Designing a small binder for a LysR family transcriptional regulator

The chemical problem at this site is to cover a largely helical patch of aliphatic and aromatic side chains while accommodating the charged and polar groups among them. The target is a LysR family transcriptional regulator from Pseudomonadota, possibly just one domain, and the binder is an 87-residue miniprotein.

Target sequence: MNKEMELLRIFRVAAESSSFRDAAVRLGTSPQGVTRAIQQLEQHYGEVLFHRSTRQVRITAFGEGLLDQVRPALERFEDLWRTPSSDRKRVPSTVSTG

Starting binder: DRRRRRRILARVTYVIIQEFFHAFRRGRGELRRRIVRVAAEVFNESIEAAGEPEPGVEPIEFSEDMSDDELERAMRRARRIARARAA

Predicted starting complex, target first:
């Protein structure tokens, strides 16, 4: 997985958490690591994703637009690995003897 | 700037489509079909979200009856278009 994809994953978790500290716990990293990842994305895009002075995570309008695109895409990508057995035939419990 | 915003979202789409492409190359059997179906959905949603039509940018078609060669061509096309949009 490339670096930018990992930064986008961190962004999604941060946007869905009450704080960068909470996001760090969920990601298994430090709050400073979350902050650095967000700053790298913001620098790369030249856009602010979160308001700079917040005790809680407060996403910007641009951040909301990015999240709307990123969230469903990441969920769909990750779902490919979570449930491969969804294609297995599951015999309905309604048998012919009924 | 709307133009810059559109380029950023196109870049994000390309990053995600590249991950689908890598997964497709490593995938086997029915997983390859699922990857292309989902990648087409992600790609098509991204061009709809852009709002304005772009020359040469059309939805990626997916059909449950696609052969493995057709799946590969669809996946390669999605990556090629996403890369061009992000340039």
């Amino acid at each position: 997985m490339n670096k930018e994809m990992e930064l986008l994953r961190i962004f999604r978790v941060a946007a869905e958490s009450s704080s960068f500290r909470d996001a760090a716990v969920r990601l298994g990293t430090s709050p400073q690591g979350v902050t650095r990842a967000i700053q790298q994305l913001e620098q790369h895009y030249g856009e602010v994703l979160f308001h700079r002075s917040t005790r809680q995570v407060r996403i910007t309008a641009f951040g909301e637009g990015l999240l709307d695109q990123v969230r469903p895409a990441l969920e769909r990508f990750e779902d490919l690995w979570r449930t491969p057995s969804s294609d297995r035939k599951r015999v309905p419990s309604t048998v012919s003897t009924g | 700037d709307r133009r810059r915003r559109r380029r950023i979202l196109a870049r994000v789409t390309y990053v995600i489509i590249q991950e689908f492409f890598h997964a497709f190359r490593r995938g086997r059997g029915e997983l390859r079909r699922r990857i292309v179906r989902v990648a087409a959905e992600v790609f098509n949603e991204s061009i709809e979200a852009a709002g304005e039509p772009e020359p040469g940018v059309e939805p990626i078609e997916f059909s449950e009856d696609m052969s493995d060669d057709e799946l590969e061509r669809a996946m390669r096309r999605a990556r090629r278009i996403a890369r061009a949009r992000a340039a």

All structures and outcomes here come from computed predictions, with nothing measured. Each mutant is made from the working design, the best so far, and compared with it. Substitutions are always in the binder, whose first and second helices face the target.

1. Problem: Is R4→S + A23→L predicted to bind less well than the starting design? Solution: Yes, weaker binding is predicted. In the first helix, serine gives up R4's salt bridge to target E47, while the larger leucine meets target F77 instead of W81. Either change could be responsible.

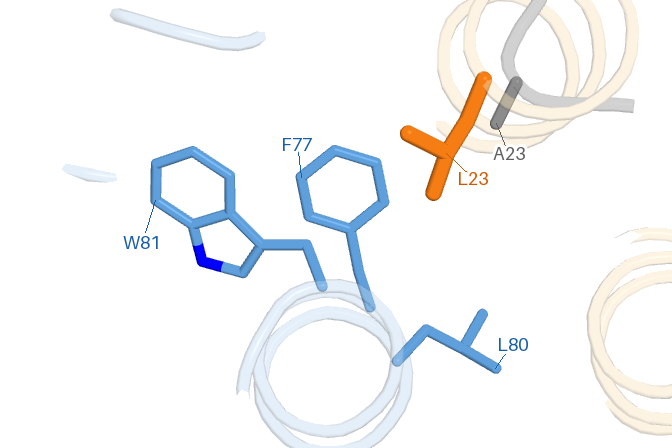
A23→L beside target F77, L80 and W81, with the old side chain gray, the new one orange and target residues blue. In every panel, a dashed line is a polar contact in that particular model; the text follows the consensus of the predictions, so the two can differ.

2. Problem: May I ask whether R5→H + V12→A is bad news for binding? Solution: No, the prediction is good news, and this becomes the working design. Both lie in the first helix. R5 only grazes target F62, whereas histidine rests against it and hydrogen-bonds to target E47. Alanine keeps target L8 but leaves Y45. Binder V15 gains target L8 and binder I16 gains target V70 and L74, suggesting that the helix settles closer.

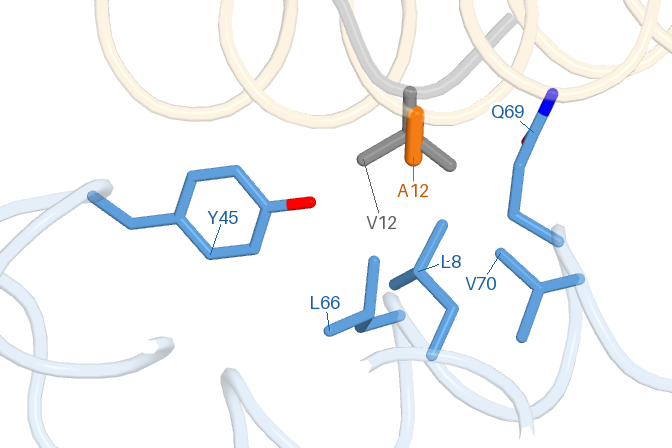
V12→A with target L8, Y45, L66, Q69 and V70.

3. Problem: Describe how E19→P + V38→A binds compared with the working design. Solution: It is predicted to bind far more weakly. Proline loses E19's hydrogen bond to the backbone of target N2 and may distort the first helix. In the second helix, alanine hardly reaches target R76 and L80, which valine covers.

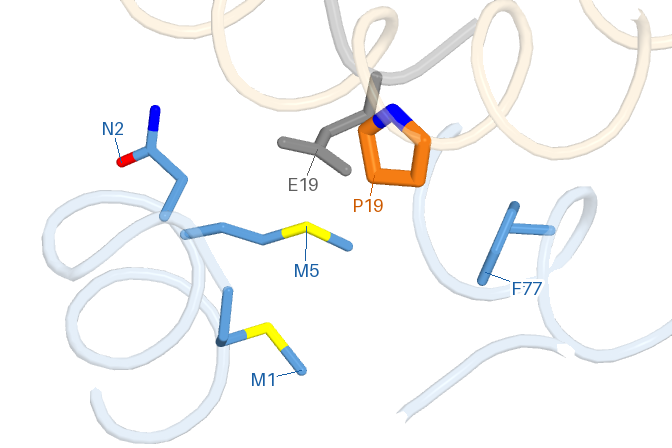
E19→P with target M1, N2, M5 and F77.

4. Problem: If we swap in L9→M + L31→V, does the binder hold on any differently? Solution: Not really; predicted binding is about the same, so neither is kept. Methionine preserves leucine's contacts with target F62, L66 and Q69 and adds G65. The shorter valine, in the second helix, lets go of target W81 at little apparent cost.

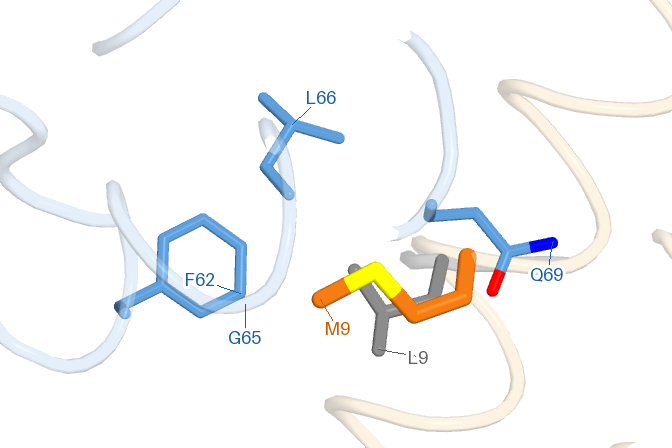
L9→M with target F62, G65, L66 and Q69.

5. Problem: Is R34→F + V38→F expected to bind less well? Solution: Yes, much weaker binding is expected. In the second helix, F34 largely loses arginine's contact with target L80. F38 still lies against target R76 and L80, though its ring may be too bulky there.

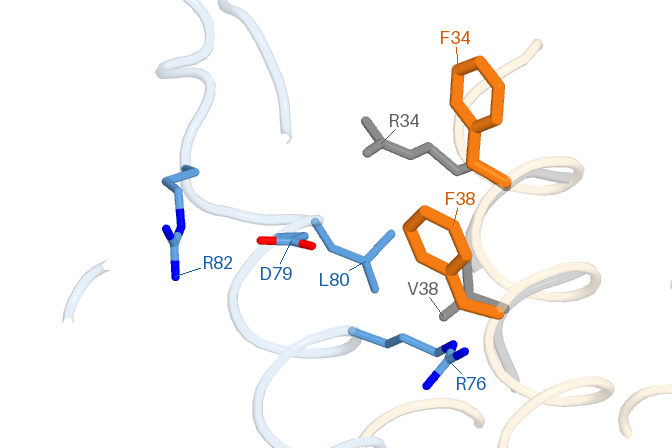
V38→F + R34→F with target R76, D79, L80 and R82.

6. Problem: Is E19→L + I35→E + S46→R bad news for binding? Solution: Yes, very bad news in the prediction. The binder cannot be placed reliably, so its new contacts are unknown. Leucine cannot make E19's hydrogen bond to target N2, and glutamate puts charge where I35 meets the greasy target L80. S46 merely brushes target Q69 beforehand.

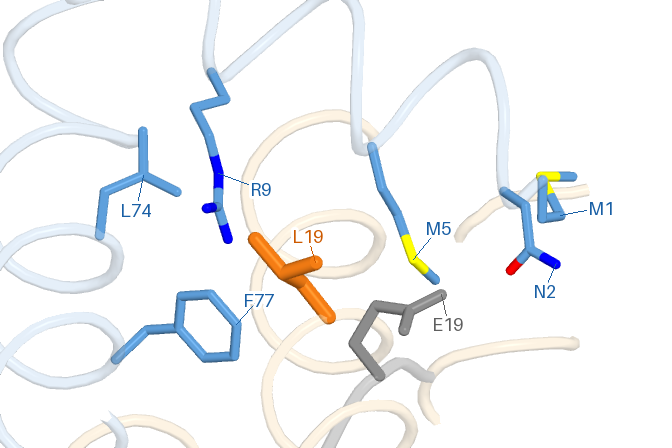
E19→L with target M1, N2, M5 and F77.

7. Problem: Describe the binding of A12→M + A49→V relative to the working design. Solution: Computed binding is far weaker. Methionine extends beyond target L8 to L66, Q69 and V70, and valine, in the second helix, closes on Q69. Yet binder T13 loses its hydrogen bond to target Q69, and binder I16 loses target V70. The added bulk may wedge the partners apart.

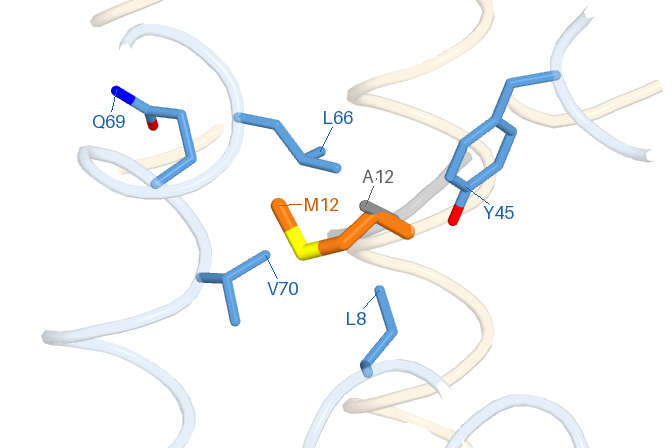
A12→M with target L8, Y45, L66, Q69 and V70.

8. Problem: With R11→L + F20→H, does the binder's grip change? Solution: Yes, it is predicted to loosen greatly. In the first helix, leucine trades R11's salt bridge to target E4 and hydrogen bond to H44 for contact with Y45. Histidine, smaller and more polar than phenylalanine, keeps target F77 but loses L80.

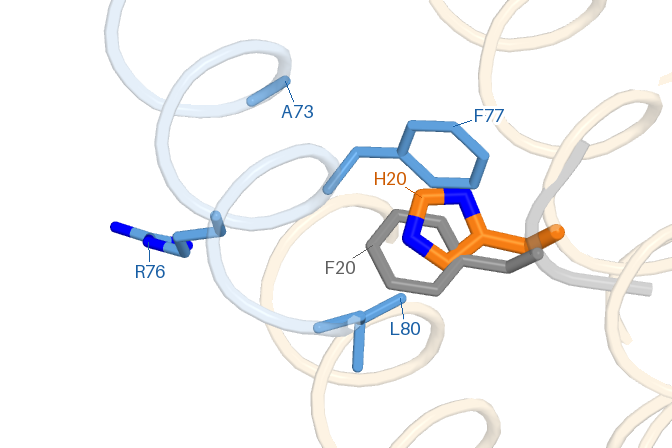
F20→H with target A73, R76, F77 and L80.

9. Problem: Is weaker binding predicted for R4→L + F20→Y? Solution: Yes, a drop is predicted. Leucine forfeits R4's salt bridge to target E47 and its hydrogen bonds to the backbone of Y45 and G46. Tyrosine retains target F77 and L80 and adds hydrogen bonds to the backbone of A73 and F77, but burying a hydroxyl may carry its own cost.

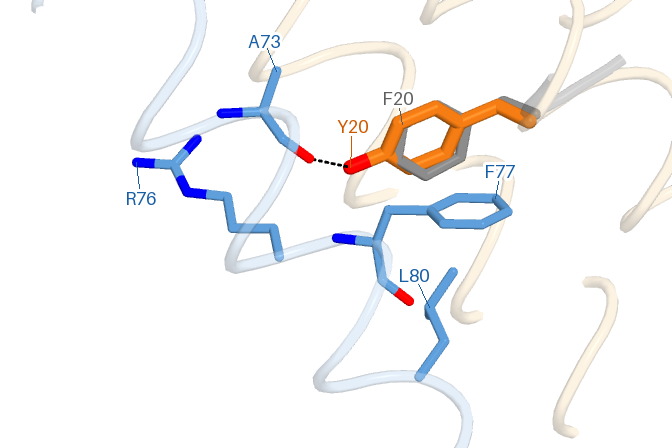
F20→Y with target A73, R76, F77 and L80.

10. Problem: May I ask whether E19→N + E45→K spells trouble? Solution: Yes, predicted binding falls. Asparagine touches target M1, M5 and F77 but lacks glutamate's hydrogen bond to N2. In the second helix, lysine loses E45's salt bridge to target R76, whose positive charge probably repels it.

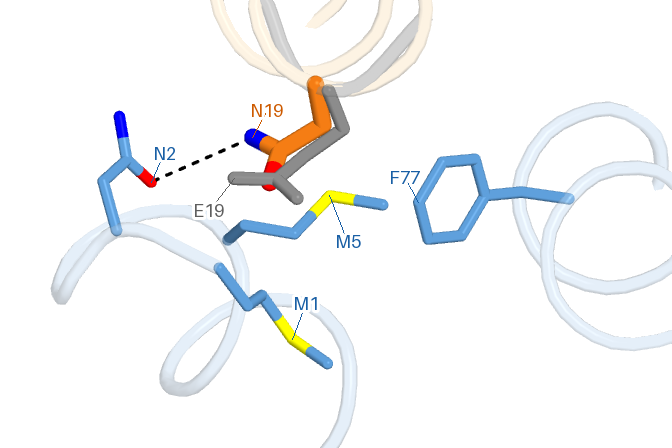
E19→N with target M1, N2, M5 and F77.

11. Problem: Describe how R4→Q + L31→K + E41→D binds. Solution: It is modelled to bind much as the working design does, and is not adopted. Glutamine loses R4's polar links to target Y45, G46 and E47, and the shorter aspartate loses E41's salt bridge to target R76. Lysine keeps leucine's contact with target W81 and hydrogen-bonds to the backbone of L80, perhaps compensating.

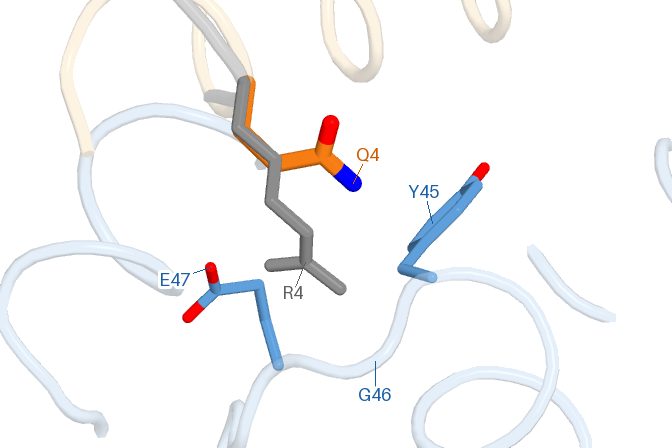
R4→Q with target Y45, G46 and E47.

12. Problem: If we swap in T13→I + L31→M + E41→Q, does the binder hold on differently? Solution: Yes, it is predicted to hold on better, and becomes the working design. In the first helix, isoleucine replaces threonine's hydrogen bond to target Q69 with nonpolar contact. Methionine stays on target W81. Glutamine exchanges the salt bridge to target R76 for a hydrogen bond and close packing. Better surface fit is plausible, but no single substitution can be credited.

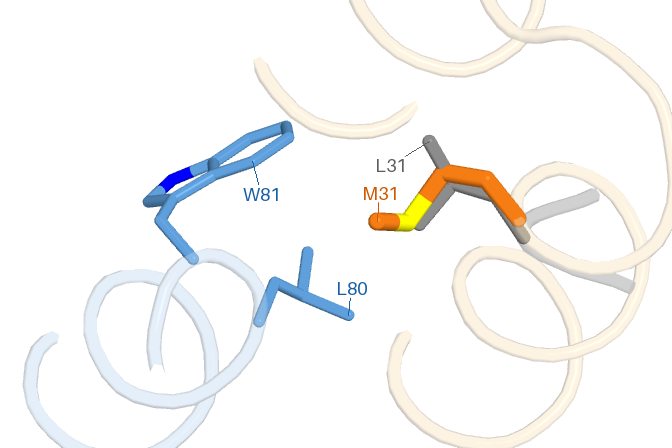
L31→M with target L80 and W81.

13. Problem: Would F20→W + R34→V + E45→D be expected to bind less well? Solution: Yes, far weaker binding is expected. The larger tryptophan keeps target F77 but exchanges L80 for A73. Valine cannot make the hydrogen bonds R34 now forms with the backbone of target D79 and L80. Aspartate retains E45's charge but seems too short to reach target R76.

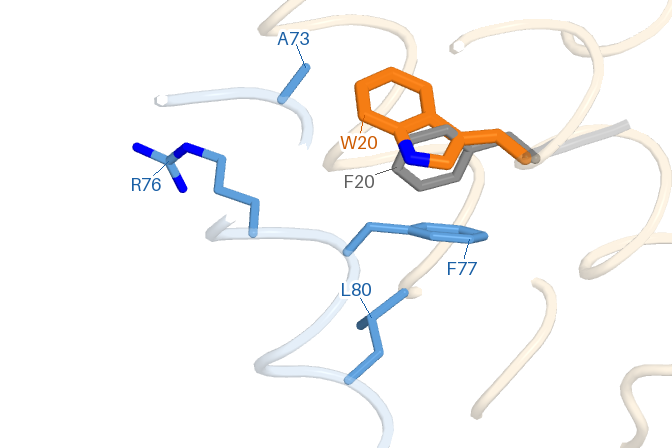
F20→W with target A73, R76, F77 and L80.

14. Problem: Is F20→N + R34→S + S46→E bad news? Solution: Yes, predicted binding drops sharply. Asparagine keeps only target F77, and serine loses R34's backbone hydrogen bonds, leaving target L80 poorly covered from both positions. Residue 46 scarcely meets target Q69 before or after, so probably matters less.

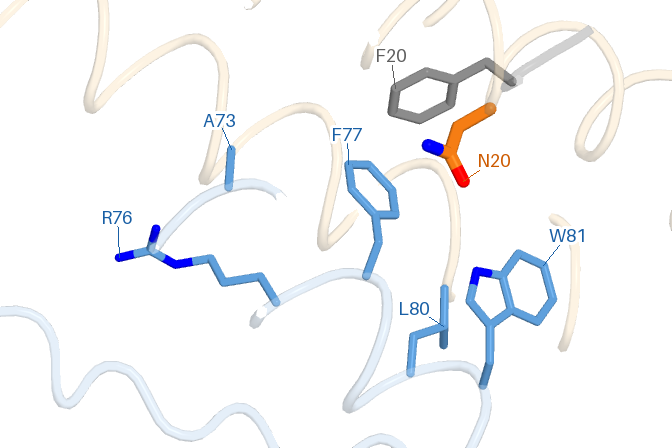
F20→N with target A73, R76, F77, L80 and W81.

15. Problem: Describe how I16→L + E45→K compares with the working design. Solution: It is predicted to bind much more weakly. Lysine again abandons target R76. Leucine keeps isoleucine's contacts with target V70, A73 and L74 and adds M5, but binder A12 and V15 lose target L8, and binder R11 loses target E4. The changed branching may shift the first helix.

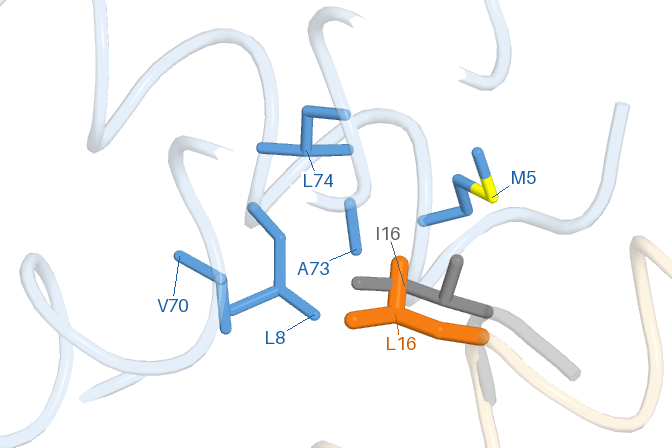
I16→L with target M5, L8, V70, A73 and L74.

16. Problem: Does M31→E + A49→V alter the binder's hold? Solution: Not really; computed binding is similar, and the working design stays. Glutamate mostly withdraws from target W81, and valine drifts from target Q69. Since A49→V is tolerated here, A12→M is the likelier cause of the loss in mutant 7.

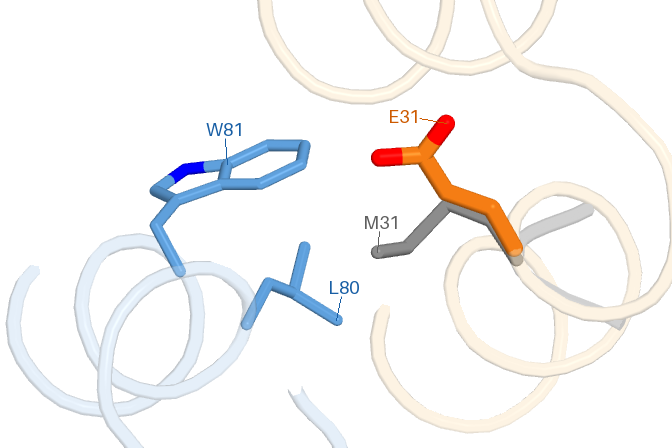
M31→E with target L80 and W81.

17. Problem: Is R4→L + E19→T + R34→K predicted to bind less well? Solution: Yes, weaker binding is predicted. Leucine again drops R4's polar links. Threonine keeps target M5 and F77 but loses N2. Lysine still touches target L80 but, despite its charge, does not reproduce arginine's hydrogen bonds to the target backbone.

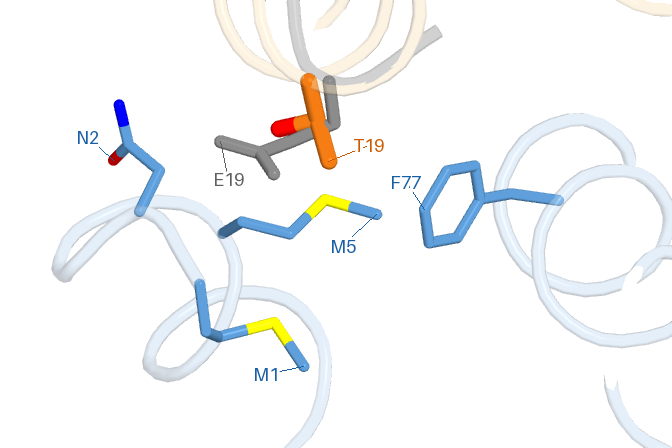
E19→T with target M1, N2, M5 and F77.

18. Problem: May I ask whether E61→P + D65→E is bad news? Solution: No, the prediction is neither good nor bad, and neither is kept. Both are binder loop positions with no lasting target contact before or after.

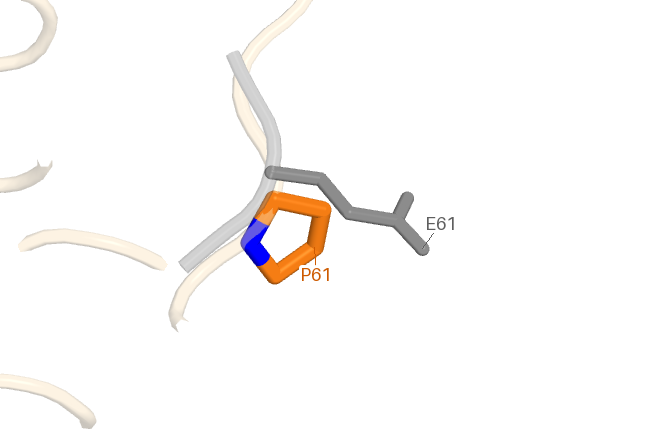
E61→P, with no target residue near enough to draw.

The best design overall is mutant 12, carrying R5→H + V12→A + T13→I + L31→M + E41→Q. It is predicted, with a confident interface, to bind far better than the start.

Final binder: DRRRHRRILARAIYVIIQEFFHAFRRGRGEMRRRIVRVAAQVFNESIEAAGEPEPGVEPIEFSEDMSDDELERAMRRARRIARARAA

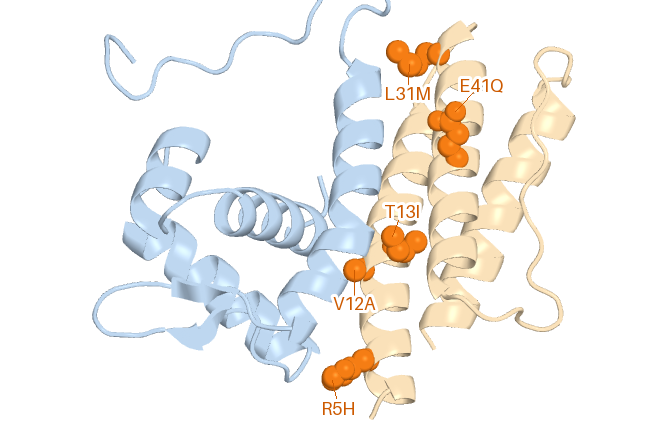
The whole final complex, with the target pale blue, the binder pale orange and side chains that differ from the start as orange spheres.

What does this target want? The predictions favor a closely fitted nonpolar core, with the caveat that no substitution is tested alone. On the binder's first helix, that means aliphatic residues at 8 and 9 over target F62, a small alanine at 12 facing target L8, isoleucines at 13 and 16 against target Q69 and V70 respectively, and phenylalanine at 20 across target F77 and L80. On the second helix, I35, V38 and V42 cover target A73, R76 and L80.

Around that core, the predictions favor polar side chains with the right reach: binder H5 and, less strictly, R4 for target E47; binder R11 for target E4; binder E19 for the backbone of target N2; binder R34 for the backbone of target D79 and L80; and binder Q41 and E45 for target R76. Binder positions 31, 49, 61 and 65 appear permissive. The changes to avoid are bulk at 12, resizing V38, replacing E19, F20 or R34, and shortening E45 or reversing its charge.